The binder covers a stretch of β-sheet, along with the proline-rich loops beside it, on a DUF5666 domain-containing protein from Deinococcus. All structures and binding effects described here come from computation, and none has been measured.

Target sequence: MRRALWALLGGGVLASAVPAAPAPEVLAQRTVTQAARTLAGQAAGEVHATVQLVRQGDALQARASLTGTLTGPAVVNGTLRLVDGNGQELTRSNPRQLAPLRAGQAAELVTPTTSATGEAPCVDAQLTVWSGAQAPGQDAAAPRGPELRPTVFALRLCPP

Starting binder, 63 residues: MKYRRVKFVFYDEDGEPNELKKNIEVKDDESDKSQKAKAEKIAEEYMKSVEPYKNGSYEVELL

Backbone model:
Amino acid sequence: MRRALWALLGGGVLASAVPAAPAPEVLAQRTVTQAARTLAGQAAGEVHATVQLVRQGDALQARASLTGTLTGPAVVNGTLRLVDGNGQELTRSNPRQLAPLRAGQAAELVTPTTSATGEAPCVDAQLTVWSGAQAPGQDAAAPRGPELRPTVFALRLCPP
Amino acid sequence: MKYRRVKFVFYDEDGEPNELKKNIEVKDDESDKSQKAKAEKIAEEYMKSVEPYKNGSYEVELL
């Protein structure tokens, strides 16, 4: 008889008091804007990269979110790394990830989580936006307009 | 001017492939040889900008 039905009732009431997972805490953040340029150097749109160092409980993670006003879809590739005070890499994003960037939809890249001992690490980001490029299995309308150069973000974000 | 669809495959230092497709701008009546040379220059410029591929290799295929 005892089956666990009591546990559902009693546990349900007590479980309603169980704390949710800790909210993410942004330890550092930076947003950089770059013009997307034609081969001749003319501005043809913008890309915004927001890079964050985030803590959730005992876990650290870097995140990048890219948005832009491009003439068509793009792909973001590159690396996002957590680097300690000695310059040692703690973790990095998947360097083969091709994150799509589309109108109204941010491209997202993240590192694996890591547990840092001591001081919080820096985020080292080197990200490239390639306009008109498509990952496998994605069908997009042909881009219109002139060829664009890769748009590059290279930045280091350290917590204060 | 028109667009040619190109398949790019980039290999990192471990030889792992990463495939992209892209339409590139070409001239009307441009030869396939000239179009492929343009695609190779575009691939080389991309590789310089992407950390995992700076010392890697690539293939291009006109589609």
């Amino acid at each position: 008889m005892r089956r666990a039905l009591w546990a559902l009732l009693g546990g349900g009431v007590l479980a309603s008091a169980v704390p949710a997972a800790p909210a993410p805490e942004v330890l550092a953040q930076r947003t950089v804007t770059q013009a997307a340029r034609t081969l001749a150097g003319q501005a043809a749109g913008e890309v915004h990269a927001t890079v964050q160092l985030v803590r959730q409980g005992d876990a650290l993670q870097a995140r990048a979110s890219l948005t832009g006003t491009l003439t068509g879809p793009a792909v973001v590739n590159g690396t996002l790394r957590l680097v300690d005070g000695n310059g040692q890499e703690l973790t990095r994003s998947n360097p083969r990830q091709l994150a799509p960037l589309r109108a109204g939809q941010a491209a997202e890249l993240v590192t694996p989580t890591t547990s840092a001992t001591g001081e919080a690490p820096c985020v080292d980001a080197q990200l490239t936006v390639w306009s008109g490029a498509q990952a496998p299995g994605q069908d997009a309308a042909a881009p219109r307009g002139p060829e664009l150069r890769p748009t590059v973000f290279a930045l280091r974000l350290c917590p204060p | 001017m028109k667009y040619r669809r190109v398949k790019f495959v980039f290999y990192d230092e471990d030889g792992e492939p990463n495939e992209l497709k892209k339409n590139i701008e070409v001239k009307d009546d441009e030869s396939d040889k000239s179009q492929k040379a343009k695609a190779e220059k575009i691939a080389e410029e991309y590789m310089k900008s992407v950390e995992p591929y700076k010392n890697g290799s690539y293939e291009v295929e006109l589609l």

The target's strands present Asn77, Thr128 and Trp130, while its loops supply Arg96 and Leu98 and a long run from Gly132 to Pro150. The binder meets this surface with its first two strands, its helix and the loop that follows. Each step makes one substitution in the running best, initially the starting binder.

## Step 1: Position 45

Isoleucine in place of Glu45 leaves predicted binding about where it was. Both side chains rest against the target's Pro150 from the binder's helix. The binder's Tyr46 and Ser49 also reach that proline in the variant, but its Phe8 and Lys22 leave the target's Trp130, so gains and losses may cancel. Glutamate stays.

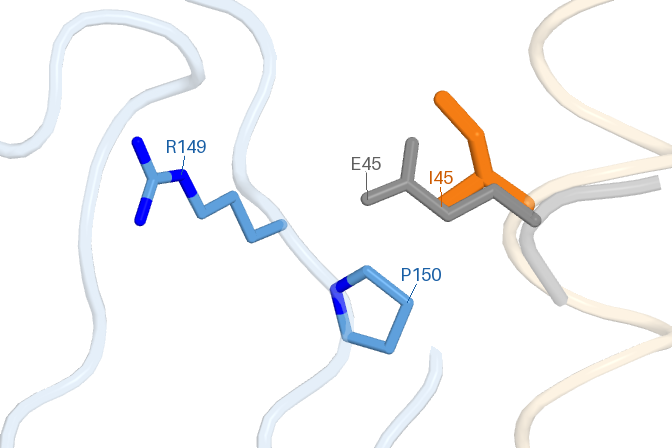
Isoleucine in place of Glu45 near target Arg149 and Pro150, with the old side chain gray, the new one orange and target residues blue. Dashes in these pictures mark polar contacts in a single prediction; the text follows the consensus of the predictions, so the two can differ.

## Step 2: Position 3

Tryptophan in place of Tyr3 is probably indistinguishable from the running best in the model. On the first strand, tyrosine hydrogen-bonds to the backbone of the target's Gly145. Tryptophan gives up that bond and lies against target Ala142, Pro143, Pro146 and Glu147, where its broad ring plausibly compensates. Tyrosine is retained.

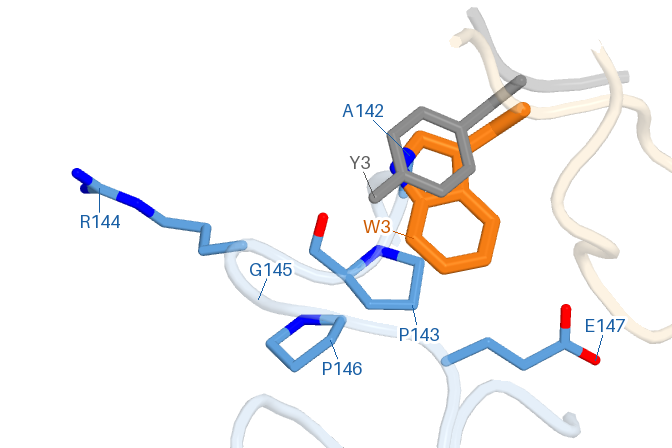
Tryptophan in place of Tyr3, beside the target loop from Ala142 to Glu147.

## Step 3: Position 18

Introduced into the second strand, tyrosine in place of Asn18 is a predicted setback for binding. Asparagine hydrogen-bonds to the backbone of the target's Arg96 and touches both that residue and Leu98. The tyrosine variant cannot be placed reliably on the target, so crowding by the ring is only a guess. It is set aside.

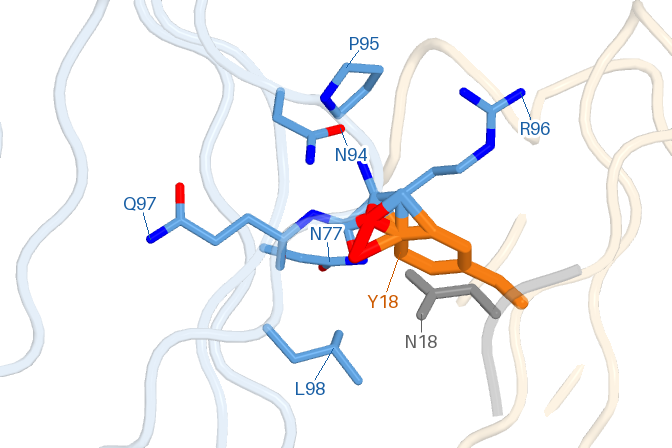
Tyrosine in place of Asn18, with target Asn77, Arg96 and Leu98.

## Step 4: Position 19

Checked computationally, arginine in place of Glu19 looks like a wash. Glutamate leans on the target's Pro136 from the second strand, whereas arginine only grazes Pro136 and Leu98. Neither has a charged partner on the target, which may be why reversing the charge matters so little. Glu19 remains.

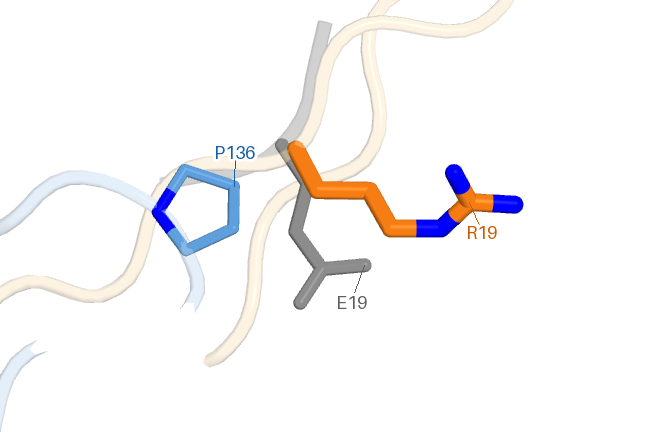
Arginine in place of Glu19, near target Pro136.

## Step 5: Position 22

Modelled with the target, the variant with arginine in place of Lys22 seems a weaker binder. This second-strand lysine contacts target Trp130, Gly132 and Ala133, hydrogen-bonds to the Ser131 backbone and forms a salt bridge with Glu147. Arginine preserves the charge, but yields no dependable model of the complex from which to read a cause. Lysine stays.

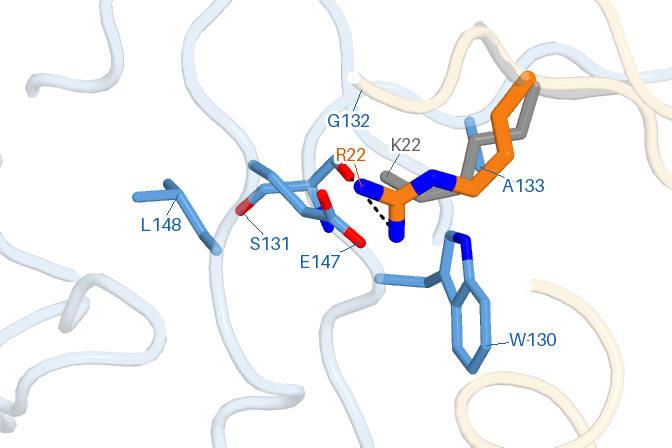
Arginine in place of Lys22, among target Trp130, Ser131 and Glu147.

## Step 6: Position 18

Carrying leucine in place of Asn18, the binder is predicted to bind better than the running best. The hydrogen bond to the target's Arg96 backbone goes, and leucine settles against target Asn77, Leu98 and Trp130. A nonpolar side chain likely suits this largely hydrophobic patch better than an amide does. Nearby, the binder's Glu16 gains a salt bridge to target Arg96. Leu18 is carried forward.

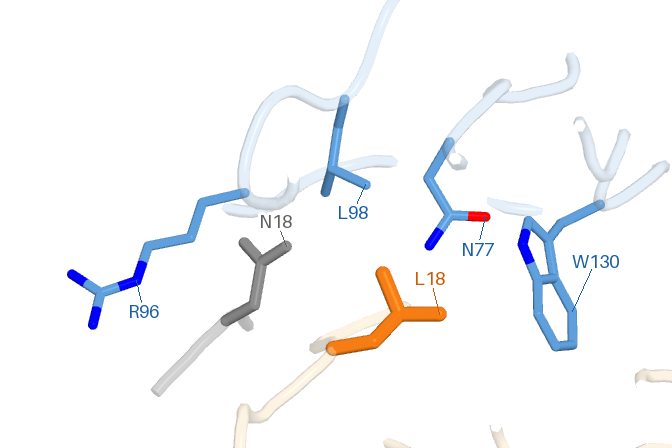
Leucine in place of Asn18, with target Asn77, Arg96, Leu98 and Trp130.

## Step 7: Position 50

Phenylalanine in place of Val50 sends predicted binding sharply downward. From the loop after the helix, valine touches target Thr128, Trp130 and Pro150. Phenylalanine instead meets Gly78, Thr79 and Pro95, and the whole binder shifts, with its Leu18 losing target Asn77 and Trp130. The ring apparently cannot fit where valine sits, and valine is kept.

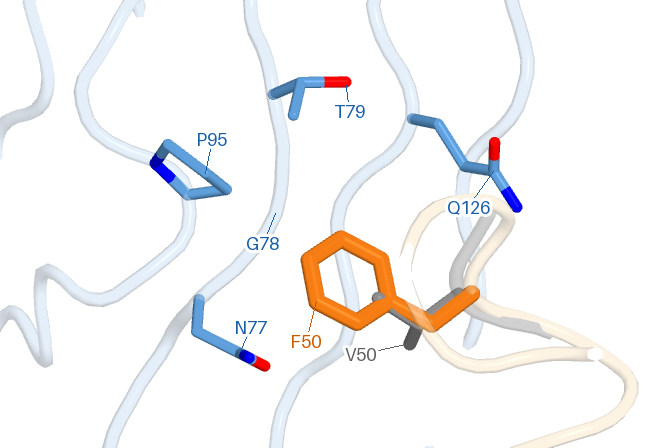
Phenylalanine in place of Val50 near target Gly78, Thr79 and Pro95, with the old binder laid onto the new pose.

## Step 8: Position 20

With methionine in place of Leu20, the computed complex is probably much looser than the running best. Leucine, on the second strand, contacts target Trp130 and Ala133. Methionine keeps Trp130 and trades Ala133 for Leu98, while the binder's Leu18 loses target Asn77. Such modest changes hardly explain so large a drop, though a flexible, unbranched chain may fill the space less well. Leu20 stays.

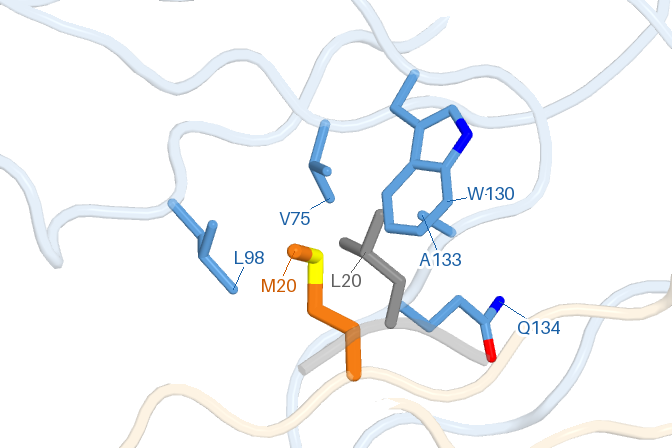
Methionine in place of Leu20, with target Leu98, Trp130 and Ala133.

## Step 9: Position 45

Introduced now alongside Leu18, isoleucine in place of Glu45 is a neutral change for predicted binding. Here glutamate only brushes the target's Leu39, and isoleucine makes fuller contact with it. That nonpolar pairing brings no clear benefit, suggesting that this position lies at the margin of the interface. Glutamate is again retained.

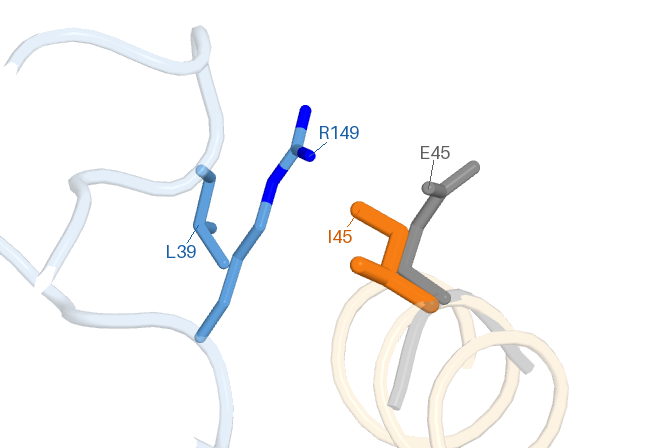
Isoleucine in place of Glu45, near target Leu39 and Arg149.

## Step 10: Position 21

In the calculations, arginine in place of Lys21 looks like an upgrade. Both residues make a backbone-to-backbone hydrogen bond from the second strand to the target's Gln134, and arginine also lies against Pro136. Covering the proline ring may account for the gain, although the binder's Tyr3, Arg5 and Leu20 pick up contacts too. Arg21 joins the running best.

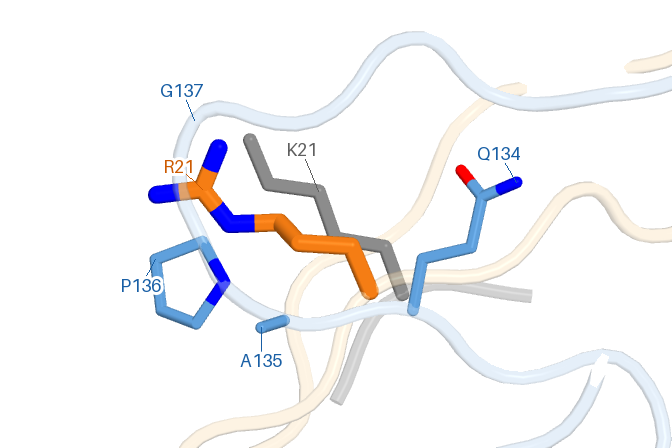
Arginine in place of Lys21, along the target loop from Gln134 to Gly137.

## Step 11: Position 16

The variant with lysine in place of Glu16 seems no different as a binder when modelled. Glutamate, on the second strand, forms a salt bridge with the target's Arg96; lysine loses the bridge but still touches the arginine. Tolerance of even a like charge suggests that the pair is worth little, perhaps because water screens it. Glu16 remains.

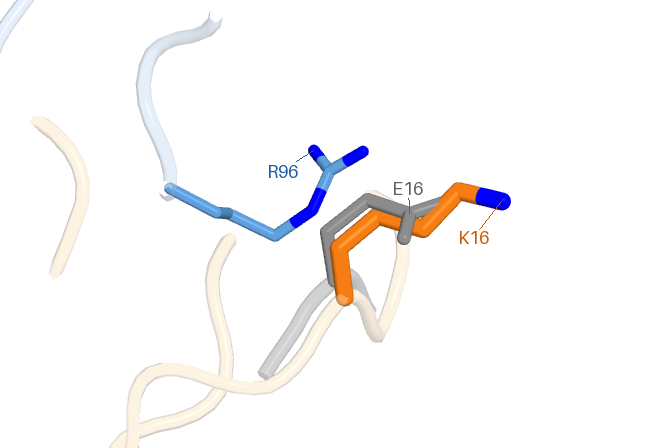
Lysine in place of Glu16, beside target Arg96.

## Step 12: Position 18

Carrying glutamate in place of Leu18, the binder is expected to bind worse than the running best. Leucine at this stage touches target Asn77, Arg96, Leu98 and Trp130. Glutamate hydrogen-bonds to Asn77 and keeps Leu98, but loses the others as the binder moves on the target. The new bond probably cannot repay the cost of putting a charge in this patch. Leucine stays.

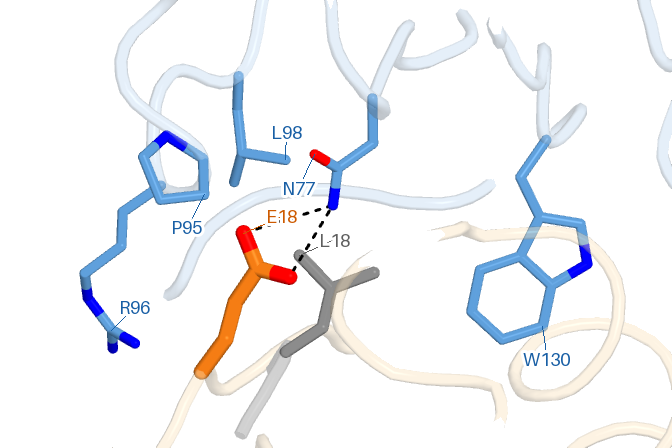
Glutamate in place of Leu18, with target Asn77, Arg96, Leu98 and Trp130.

## Step 13: Position 16

Glutamine in place of Glu16 moves predicted binding in neither direction. The salt bridge to the target's Arg96 becomes a hydrogen bond, and other contacts hold. With negative, positive and neutral side chains faring alike, charge seems unimportant here. The running best keeps glutamate.

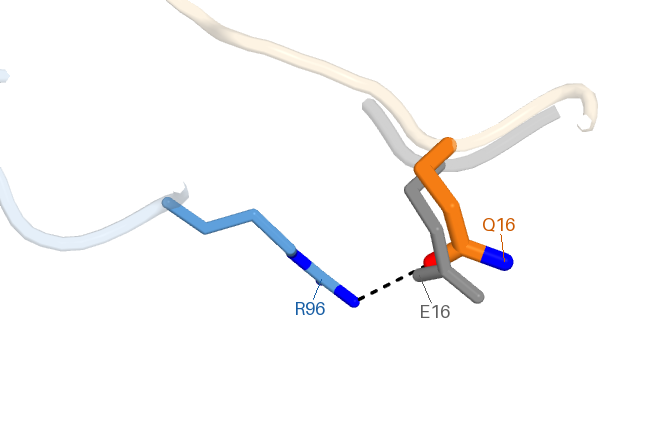
Glutamine in place of Glu16, beside target Arg96.

## Step 14: Position 21

Glutamine in place of Arg21 is probably on a par with the running best, by prediction. It preserves both the backbone bond to the target's Gln134 and the contact with Pro136. This supports the inference that arginine's advantage over lysine comes from reaching the proline and needs no positive charge. Arg21 is retained.

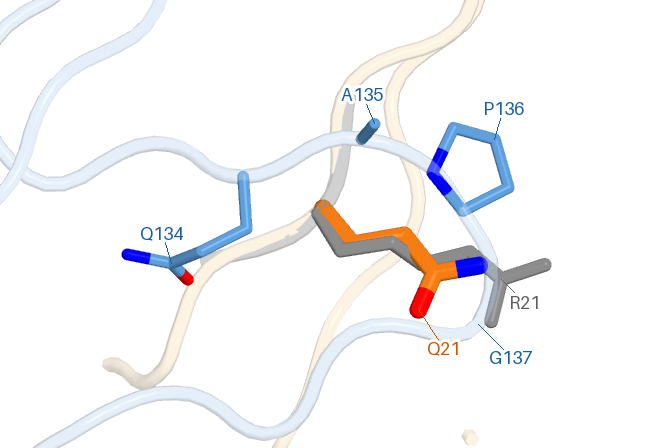
Glutamine in place of Arg21, with target Gln134 and Pro136.

## Step 15: Position 52

Introduced into the loop after the helix, glutamate in place of Pro52 is a predicted improvement for binding. Proline has no consistent target contact in the running best, and glutamate merely skims target Thr79, Pro95 and Gln126, so direct contacts do not explain the gain. Removing proline's backbone constraint may let the binder settle differently: its Tyr3 regains the bond to target Gly145, and its Lys22 comes against Trp130 and Glu147. Glu52 is carried forward.

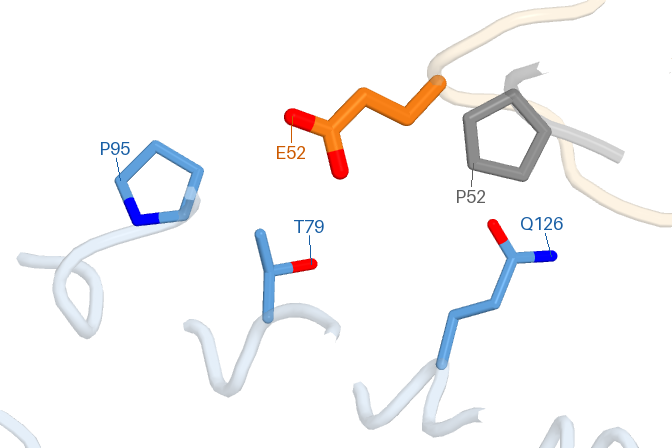
Glutamate in place of Pro52, near target Thr79, Pro95 and Gln126.

## Step 16: Position 45

Checked by modelling, tryptophan in place of Glu45 looks like a major downgrade. Glutamate scarcely reaches the target's Arg149, while tryptophan presses against both Arg149 and Leu39. Elsewhere, the binder's Tyr3 loses its bond to target Gly145 and its Lys22 leaves Trp130. Since isoleucine was tolerated, bulk is a likelier cause than loss of charge. Glu45 stays.

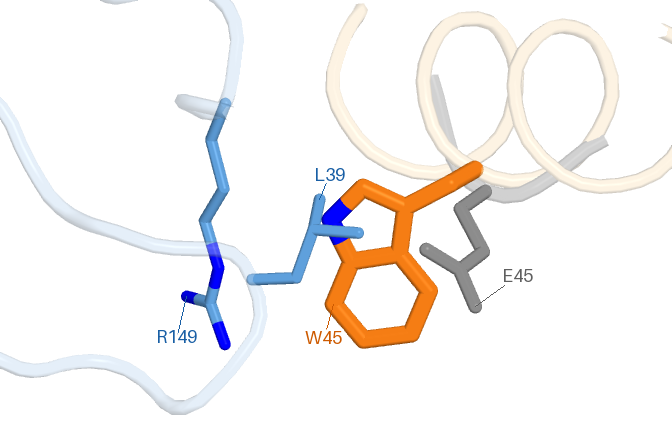
Tryptophan in place of Glu45 near target Leu39 and Arg149, with the old binder laid onto the new pose.

## Step 17: Position 22

On the current background, the variant with arginine in place of Lys22 is seemingly a far weaker binder in the model. Lysine contacts target Trp130, Ala133 and Glu147 and hydrogen-bonds to the backbones of Ser131 and Leu148. Arginine keeps the Ser131 bond, touches Gly132 and forms a salt bridge with Glu147, but loses Trp130, Ala133 and Leu148. The binder's Asn23 also loses its backbone pairing with target Gly132. The wide guanidinium group probably fits poorly here, consistent with step 5, and lysine is kept.

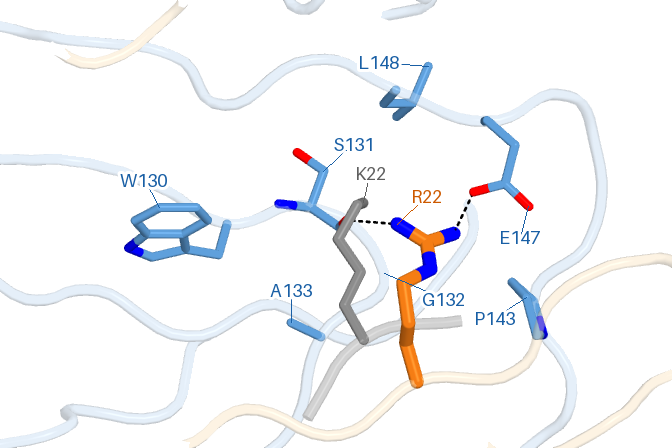
Arginine in place of Lys22, among target Trp130, Ser131, Glu147 and Leu148.

## Step 18: Position 18

Carrying isoleucine in place of Leu18, the binder is computed to bind worse than the running best. Leucine now touches target Asn77, Arg96 and Leu98; isoleucine keeps Asn77 and reaches Trp130, but leaves Arg96 and Leu98. The two are isomers, so shape appears to matter as well as hydrophobicity, with branching near the backbone perhaps limiting reach. Leu18 remains.

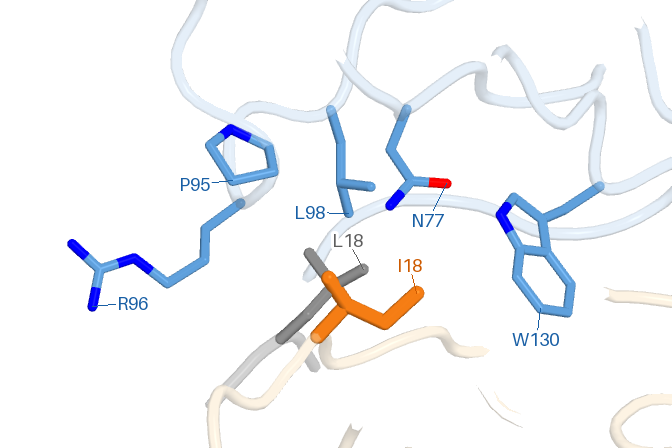
Isoleucine in place of Leu18, with target Asn77, Arg96, Leu98 and Trp130.

## Step 19: Position 3

Isoleucine in place of Tyr3 takes predicted binding steeply downward. It keeps tyrosine's contact with the target's Pro143 but cannot hydrogen-bond to Gly145, and the binder's Lys22 loses its bond to target Leu148. Tryptophan lacked the Gly145 bond too and was tolerated, so this loop seems to need a large aromatic side chain more than that particular bond. Tyrosine stays.

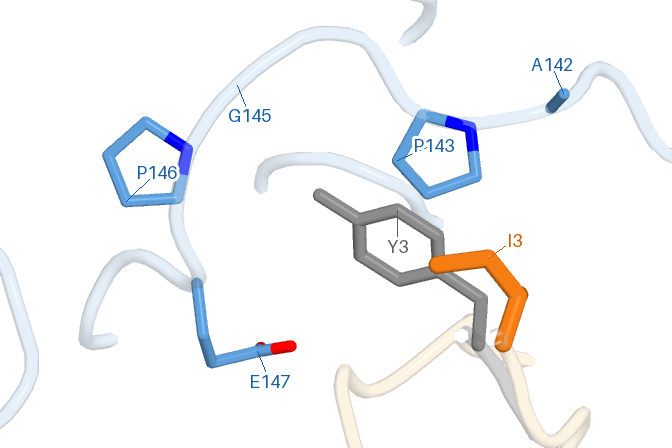
Isoleucine in place of Tyr3, beside target Pro143, Gly145 and Pro146.

## The resulting design

The best design overall comes from step 15 and has leucine in place of Asn18, arginine in place of Lys21 and glutamate in place of Pro52. It is predicted to bind far better than the starting binder, and its interface is modelled with confidence.

Final binder: MKYRRVKFVFYDEDGEPLELRKNIEVKDDESDKSQKAKAEKIAEEYMKSVEEYKNGSYEVELL

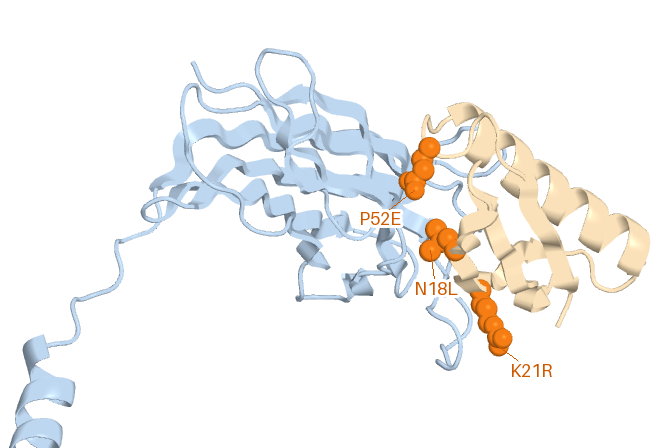
The whole final complex, with the target pale blue, the binder pale orange and the side chains that differ from the start as orange spheres.

## What the target wants

The predictions favor an interface built on the binder's second strand. Leucines at 18 and 20 cover the target's Asn77, Leu98 and Trp130, and lysine at 22 fits between Trp130 and Glu147. The backbones of binder residues 21 and 23 pair with target Gln134 and Gly132, while arginine or glutamine at 21 reaches Pro136.

Around that strand, the models favor a large aromatic at binder position 3 against the target's Pro143 loop, compact valine over phenylalanine at 50, and glutamate over proline at 52. The binder's Phe10 and Tyr46 also contact target Trp130, though neither was varied. Charge at binder positions 16 and 19 appears to matter little.

The choices to avoid, on these predictions, are bulky rings at binder positions 18, 45 and 50, glutamate at 18 and isoleucine at 3. Near matches also fare poorly in the core of the interface: isoleucine at 18, methionine at 20 and arginine at 22 all weaken predicted binding, which suggests that the surface around the target's Trp130 selects for side-chain shape as well as chemistry.